The target is mitochondrial pterin-4-alpha-carbinolamine dehydratase 2 from Arabidopsis thaliana.

Target sequence: VHWTSKMSTDSVRSSTTGGSASGARTFCSLADLSTKKCVPCNAKDLRAMTEQSAQDLLQKVAGWDLANDNDTLKLHRSWRVKSFTKGLDFFQRVADIAESEGHHPDLHLVGWNNVKIEIWTHAIGGLTENDFILAAKINELQVEDLLRKKKVAK

Starting minibinder sequence: GRIERFVREAVRRRRPGVLVVRRGREVMEINVLMRRRPSGSGLYPVIILVYSPPFELSIIPANDPEEVIDRFLQIHRRRIRELEQ

Here is the predicted structure of the unmutated complex.
Amino acid sequence: VHWTSKMSTDSVRSSTTGGSASGARTFCSLADLSTKKCVPCNAKDLRAMTEQSAQDLLQKVAGWDLANDNDTLKLHRSWRVKSFTKGLDFFQRVADIAESEGHHPDLHLVGWNNVKIEIWTHAIGGLTENDFILAAKINELQVEDLLRKKKVAK
Amino acid sequence: GRIERFVREAVRRRRPGVLVVRRGREVMEINVLMRRRPSGSGLYPVIILVYSPPFELSIIPANDPEEVIDRFLQIHRRRIRELEQ
Repeated sequence: VHWTSKMSTDSVRSSTTGGSASGARTFCSLADLSTKKCVPCNAKDLRAMTEQSAQDLLQKVAGWDLANDNDTLKLHRSWRVKSFTKGLDFFQRVADIAESEGHHPDLHLVGWNNVKIEIWTHAIGGLTENDFILAAKINELQVEDLLRKKKVAK
Repeated sequence: GRIERFVREAVRRRRPGVLVVRRGREVMEINVLMRRRPSGSGLYPVIILVYSPPFELSIIPANDPEEVIDRFLQIHRRRIRELEQ
């Protein structure tokens, strides 16, 4: 698959400082989730959210929905991109965030121009704050140039 | 079945590989590869599925071999079962 070689080491070479991204977890009761840092998967207090807690946090990540897939609660969002290559560009931008955070989503490109991203924490079979932090960071991406314009007519 | 065995062996043995399964017009390509972590040394597995028709590309990275296997099989369980019947 030539897309995989295009996304390999050369195109994702990053000058970000490795290993030193351990900045203190920012406490902010009302802060934008996009400013937080994902915690490692092996943190001893990592627990699945209740559906009610997930619904409360969902309000902070516009455009995402909850889905119950095979008894696993997941976040998901879809976008319509201008073309297949724009979809791959979108995925590259998401991958950069995910690798920096150490938390990875599932990425789907369906029907050439339908991007679907699903986020959940496999280790616990559900959702954690990390999933919402990742969703918020994805929302901060400037991807308008990749997306098909919605029909705005009423 | 053979799809599950391929994925488990490719990931666990850290051997990149490709499996292509065809049934009529259906084509599923499963590519298992290892990527270098941006923050340090070491490799992590990624499973890439390309399926048609209709076209679908799925990319499932994980920090841990067993996680990537389980996520892939859970997400695509129905499709895998149908192609192996």

Nothing here has been measured: all structures and effects on binding are computed predictions.

If Arg71 to Glu is engineered into the binder's second helix, the target is predicted to find it a looser partner than the starting design, our running best. Arg71 forms a salt bridge with target Asp106, hydrogen-bonds to the backbone of target His104, and lies against target Trp120 and His122. With glutamate, the binder cannot be placed reliably. The likely reason is that a shorter, negative side chain cannot donate that hydrogen bond and would repel the aspartate.

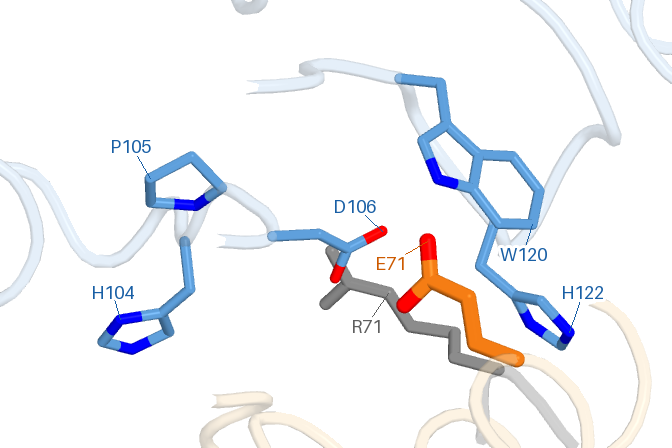
Arg71 to Glu is laid onto the earlier pose, with the old side chain gray, the new one orange, and target His104, Pro105, Asp106, Trp120 and His122 blue. Here and below, any dashes link polar atoms that lie close in one sampled model; the discussion ignores those that don't recur across predictions.

Predicted binding after Ile59 to Leu, in the binder's fourth strand, is worse than that of the running best. Ile59 pairs its backbone with target Leu107 and rests against that residue and target Trp3 and Phe91. Leucine is equally large and hydrophobic, yet the variant has no dependable docking position. Isoleucine branches at the beta carbon, next to the backbone, which may suit both the strand and this patch.

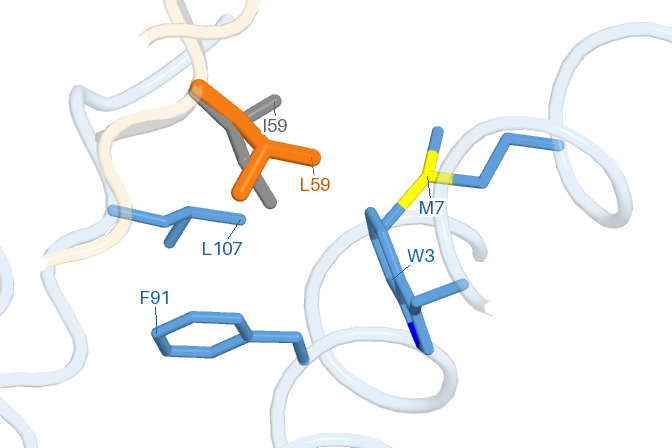
Ile59 to Leu is shown with target Trp3, Met7, Phe91 and Leu107.

Following Ile59 to Tyr, the target is expected to be bound less well than by the running best. The binder's placement becomes uncertain, so we cannot say whether the contacts with target Trp3, Phe91 and Leu107 survive. Taken with leucine, the larger ring suggests that this patch selects for shape, and that hydrophobic surface alone is not enough.

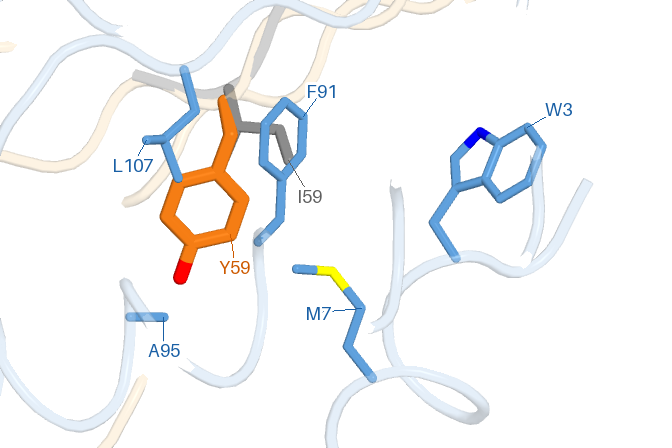
Ile59 to Tyr is shown with target Trp3, Met7, Phe91, Ala95 and Leu107.

The Asp70 to Arg variant, modelled in complex with the target, is seemingly a weaker binder. Asp70, in the second helix, leans on target His122, whereas the arginine variant yields no trustworthy arrangement. A long positive side chain beside the binder's own Arg71 may upset the local charge balance or crowd the histidine.

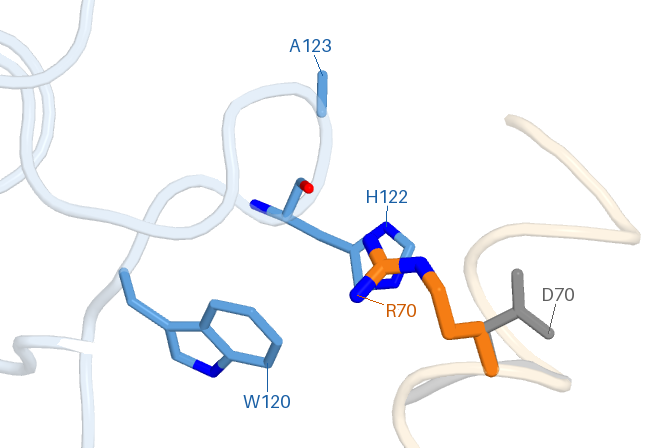
Asp70 to Arg is laid onto the earlier pose beside target Trp120, His122 and Ala123.

With Leu57 to Ile built into its fourth strand, the binder is predicted to be a looser partner. Leu57 both touches target Leu109 and hydrogen-bonds to it, backbone to backbone. The variant's position on the target is unresolved. Isoleucine generally favors strands, so the fit of the side chain probably matters more here than its backbone preference.

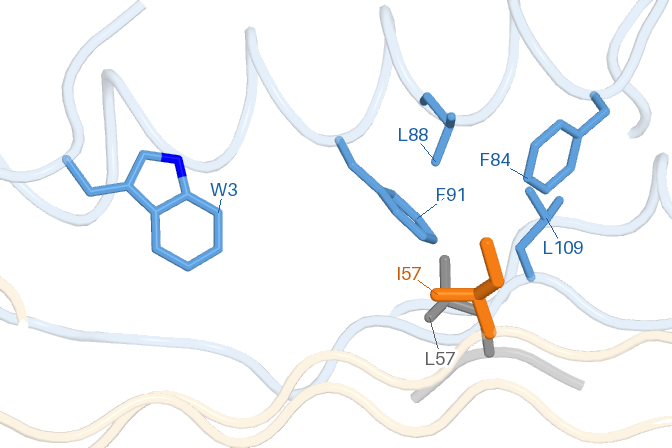
Leu57 to Ile is shown with target Trp3, Phe84, Leu88, Phe91 and Leu109.

Computed binding after Pro61 to Ala, also in the fourth strand, is far better than that of the running best, and the replacement is carried forward. Both residues sit against target His104, and binder Asn63 even loses its hydrogen bond to the backbone of target Gly102, so the contacts do not explain the gain. Proline restricts the backbone and lacks an amide hydrogen, and alanine may let the strand settle more naturally.

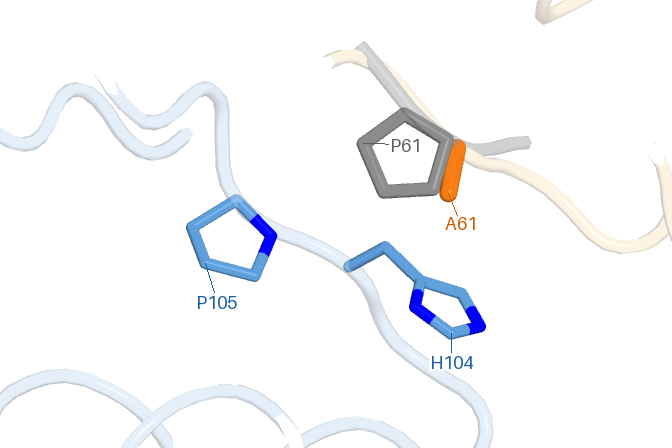
Pro61 to Ala is shown with target His104 and Pro105.

Following Glu67 to Asp in the second helix, the target is predicted to be bound far worse than by the running best, which now carries Ala61. Either acid contacts target His122, and the charge is unchanged. The contacts leave this large loss unexplained, though glutamate's extra methylene group may supply useful reach, and aspartate is a poorer helix former.

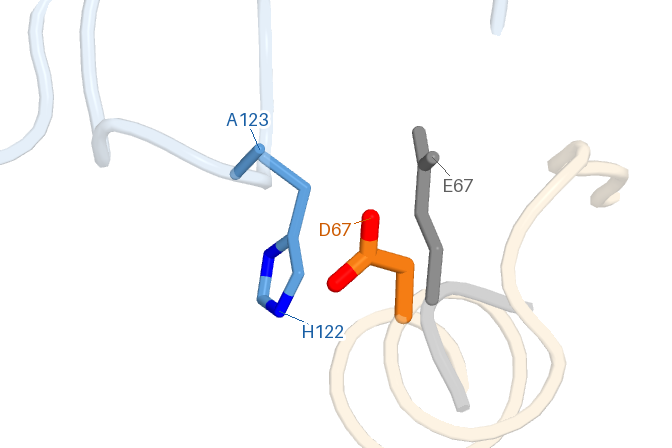
Glu67 to Asp is shown with target His122 and Ala123.

Modelled with the target, the Phe55 to Ile variant appears to be a weaker binder. This loop residue keeps its backbone hydrogen bond and its contact with target Gly111, but isoleucine no longer reaches target Phe84. Losing the contact between aromatic rings is the probable cost.

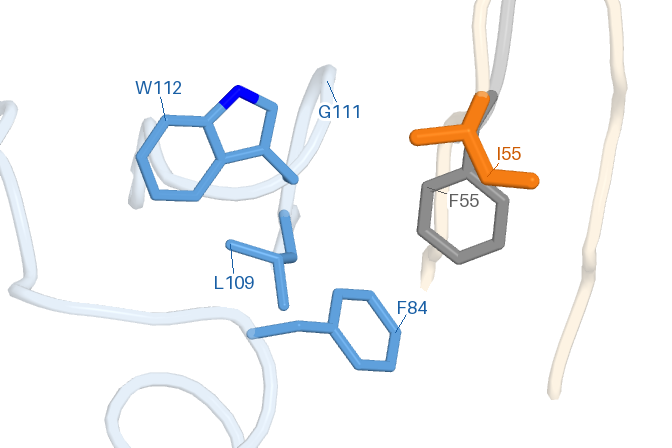
Phe55 to Ile is shown with target Phe84, Leu109, Gly111 and Trp112.

If Glu56 to Arg is introduced into the fourth strand, the target is expected to find the binder a looser partner. Glu56 only grazes target His108, Leu109 and Val110, while arginine makes a hydrogen bond to His108. An added bond need not be a net gain, and reversing the charge on an already arginine-rich binder may cost more than the bond returns.

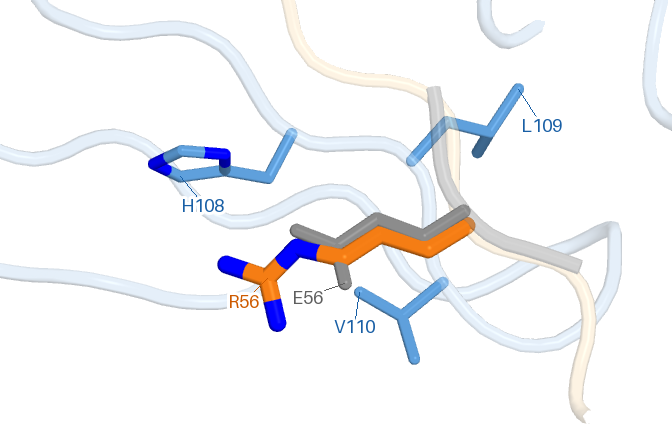
Glu56 to Arg is shown with target His108, Leu109 and Val110.

Predicted binding after Arg77 to Ser, in the second helix, is on par with that of the running best, which stays as it is. Arg77 just brushes target Asn70, and serine makes no lasting contact. So marginal an interaction apparently contributes little in this design.

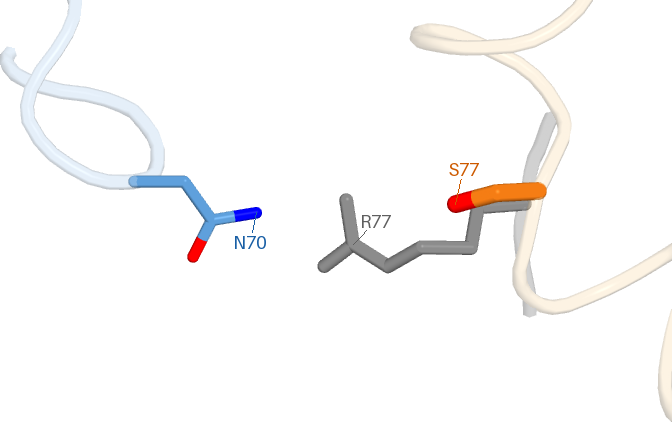
Arg77 to Ser is shown with target Asn70.

Following Glu56 to Leu, the target is predicted to be bound far worse than by the running best. Glutamate's light contacts with target His108, Leu109 and Val110 give way to a complex that cannot be modelled with confidence. Those contacts seem too faint to explain the loss, but the position may need a polar, preferably acidic, side chain.

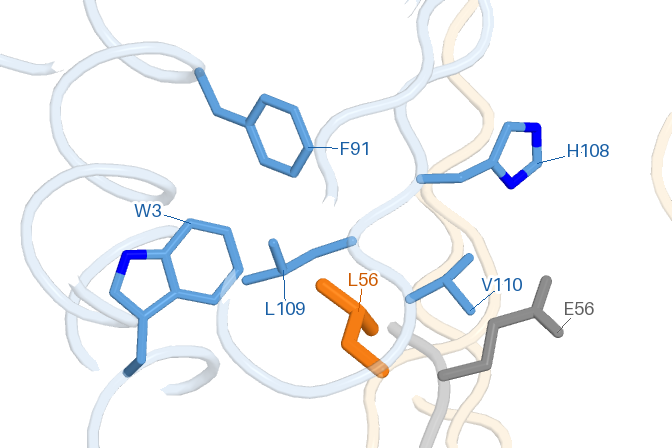
Glu56 to Leu is laid onto the earlier pose near target Trp3, Phe91, His108, Leu109 and Val110.

The Glu56 to Asp variant, as modelled, seems a weaker binder. Aspartate keeps the charge and trades glutamate's glancing contacts for a hydrogen bond to the backbone of target Gly111. Since arginine, leucine and aspartate all fall short, length and negative charge together may be what suits this position.

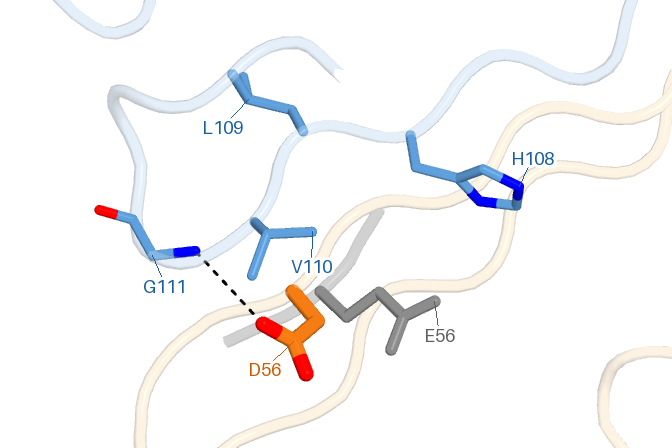
Glu56 to Asp is shown with target His108, Leu109, Val110 and Gly111.

Engineering Glu67 to Arg into the binder gives the target a far looser partner in the prediction. Where glutamate lies against target His122, arginine leaves the docking in doubt. Charge reversal could contribute, but aspartate also fares badly here, so side-chain geometry probably matters too.

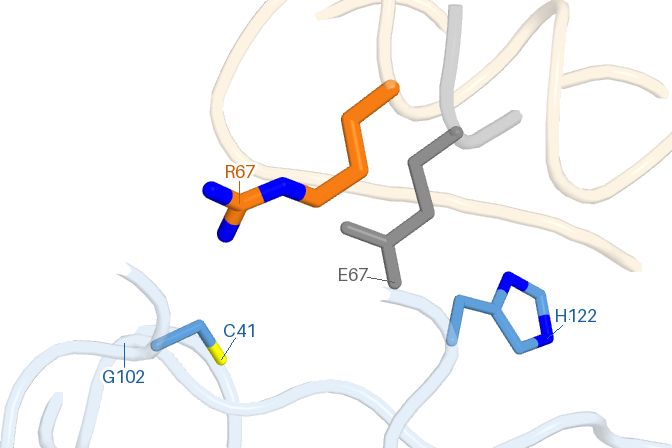
Glu67 to Arg is shown with target Cys41, Gly102 and His122.

Computed binding after Arg35 to Met, in the second strand, is far worse than that of the running best. Arg35 skims target Met7, Asp10 and Gln92, while methionine holds no persistent contact, although binder Ile48 now meets target Trp3. These small changes hardly account for the loss. Arg35 forms a salt bridge with target Glu99 in the starting design, so attraction to nearby acids may be what methionine lacks.

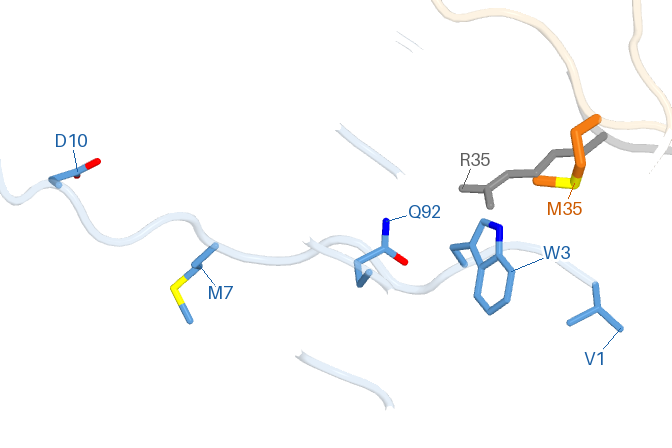
Arg35 to Met is shown with target Val1, Trp3, Met7, Asp10 and Gln92.

Following Glu67 to Val, the target is expected to be held far more weakly than by the running best. Valine still touches target His122, so that contact alone is insufficient. One reading of all the replacements here is that the position needs a negative charge at glutamate's reach: aspartate is short, arginine is positive, and valine is short and neutral.

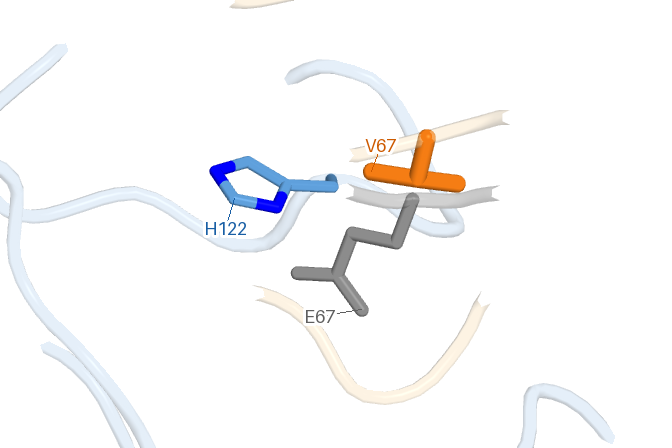
Glu67 to Val is shown with target His122.

The Ile75 to Thr variant, modelled in the complex, is seemingly a stronger binder and becomes the running best, retaining Ala61. Ile75, in the second helix, presses a hydrocarbon side chain against target Asp106. Threonine only lightly touches target Lys74, Asp106, His108 and Glu118, and binder Arg77 now settles against target Asn70. A smaller residue with a hydroxyl group plausibly suits these polar, largely charged surroundings better.

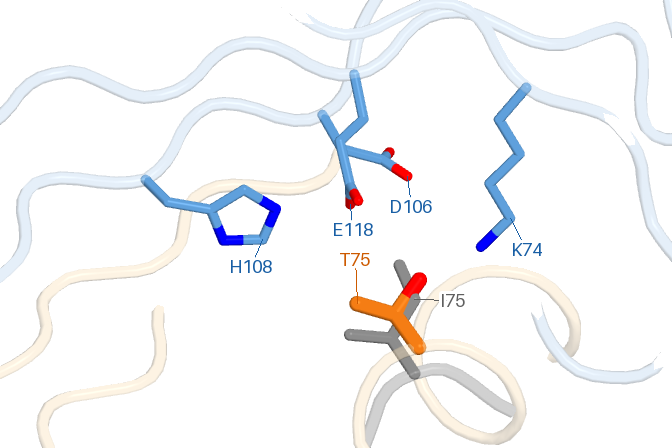
Ile75 to Thr is shown with target Lys74, Asp106, His108 and Glu118.

If Val68 to Ala is added in the second helix, the target is predicted to find the binder a tighter partner, and Ala68 joins Ala61 and Thr75 in the running best. Neither valine nor alanine is in stable contact with the target, but binder Asn63 regains a hydrogen bond to target His104. The effect is presumably indirect, perhaps through alanine's stronger preference for helices or a shift in the binder's internal packing.

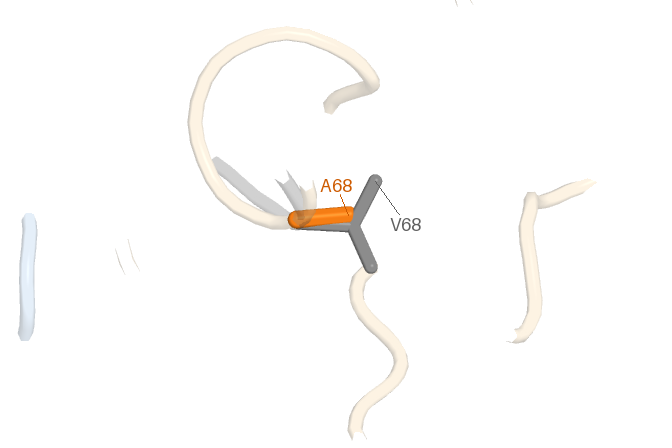
Val68 to Ala is shown, with no target residue near enough to draw.

Predicted binding after Glu26 to His, in the second strand, is about level with that of the running best, and the replacement is not kept. Neither side chain engages the target consistently. Elsewhere, binder Leu57 gains contact with target Phe84 and binder Arg71 hydrogen-bonds to the backbone of target Pro105, without evident benefit.

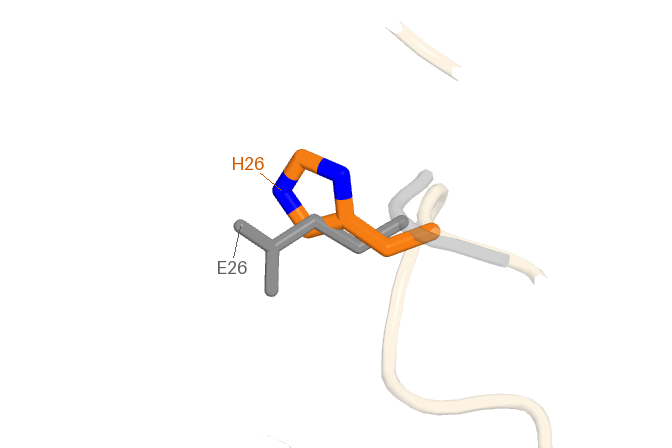
Glu26 to His is shown, with no target residue close enough to include.

The best design overall combines Pro61 to Ala, Ile75 to Thr and Val68 to Ala. It is predicted to bind far better than the starting design, and its interface is modelled with confidence.

Final minibinder sequence: GRIERFVREAVRRRRPGVLVVRRGREVMEINVLMRRRPSGSGLYPVIILVYSPPFELSIIAANDPEEAIDRFLQTHRRRIRELEQ

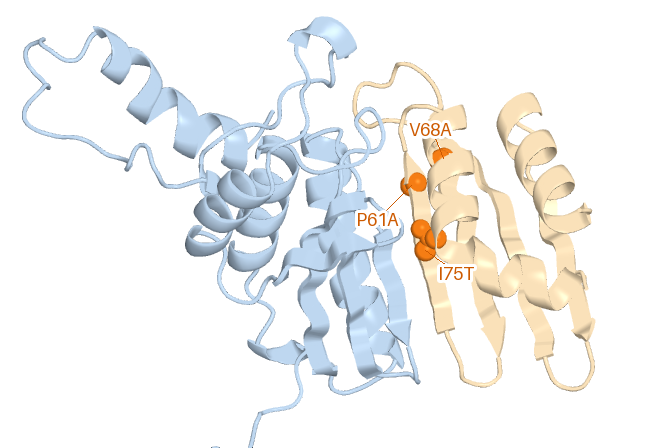
The whole final complex has the target in pale blue, the binder in pale orange, and the side chains that differ from the start as orange spheres.

The predictions favor a binder whose fourth strand and adjoining loop pair with the target's backbone at Leu107, Leu109 and Gly111. Along this stretch they prefer specific hydrophobic shapes: aromatic Phe55 against target Phe84 and Trp112, Leu57 against target Leu109, and Ile59 against target Phe91 and Leu107. Between these sit polar residues, Glu56 beside target Val110 and Ser58, never varied, hydrogen-bonded to target His108.

Around that strand, the favored design sets Arg71 against target Asp106, Arg35 and Tyr44 against target Glu99, and Glu67 and Asp70 against target His122. It has small residues at binder positions 61, 68 and 75: alanine beside target His104, alanine within the helix, and threonine near the target's charged surface. The predictions argue against proline at binder position 61, isoleucine at 75, removing the charge at 35, and reversing it at 56, 67, 70 or 71. They also disfavor some replacements that look conservative, namely exchanging leucine and isoleucine at 57 or 59 and shortening glutamate at 56 or 67.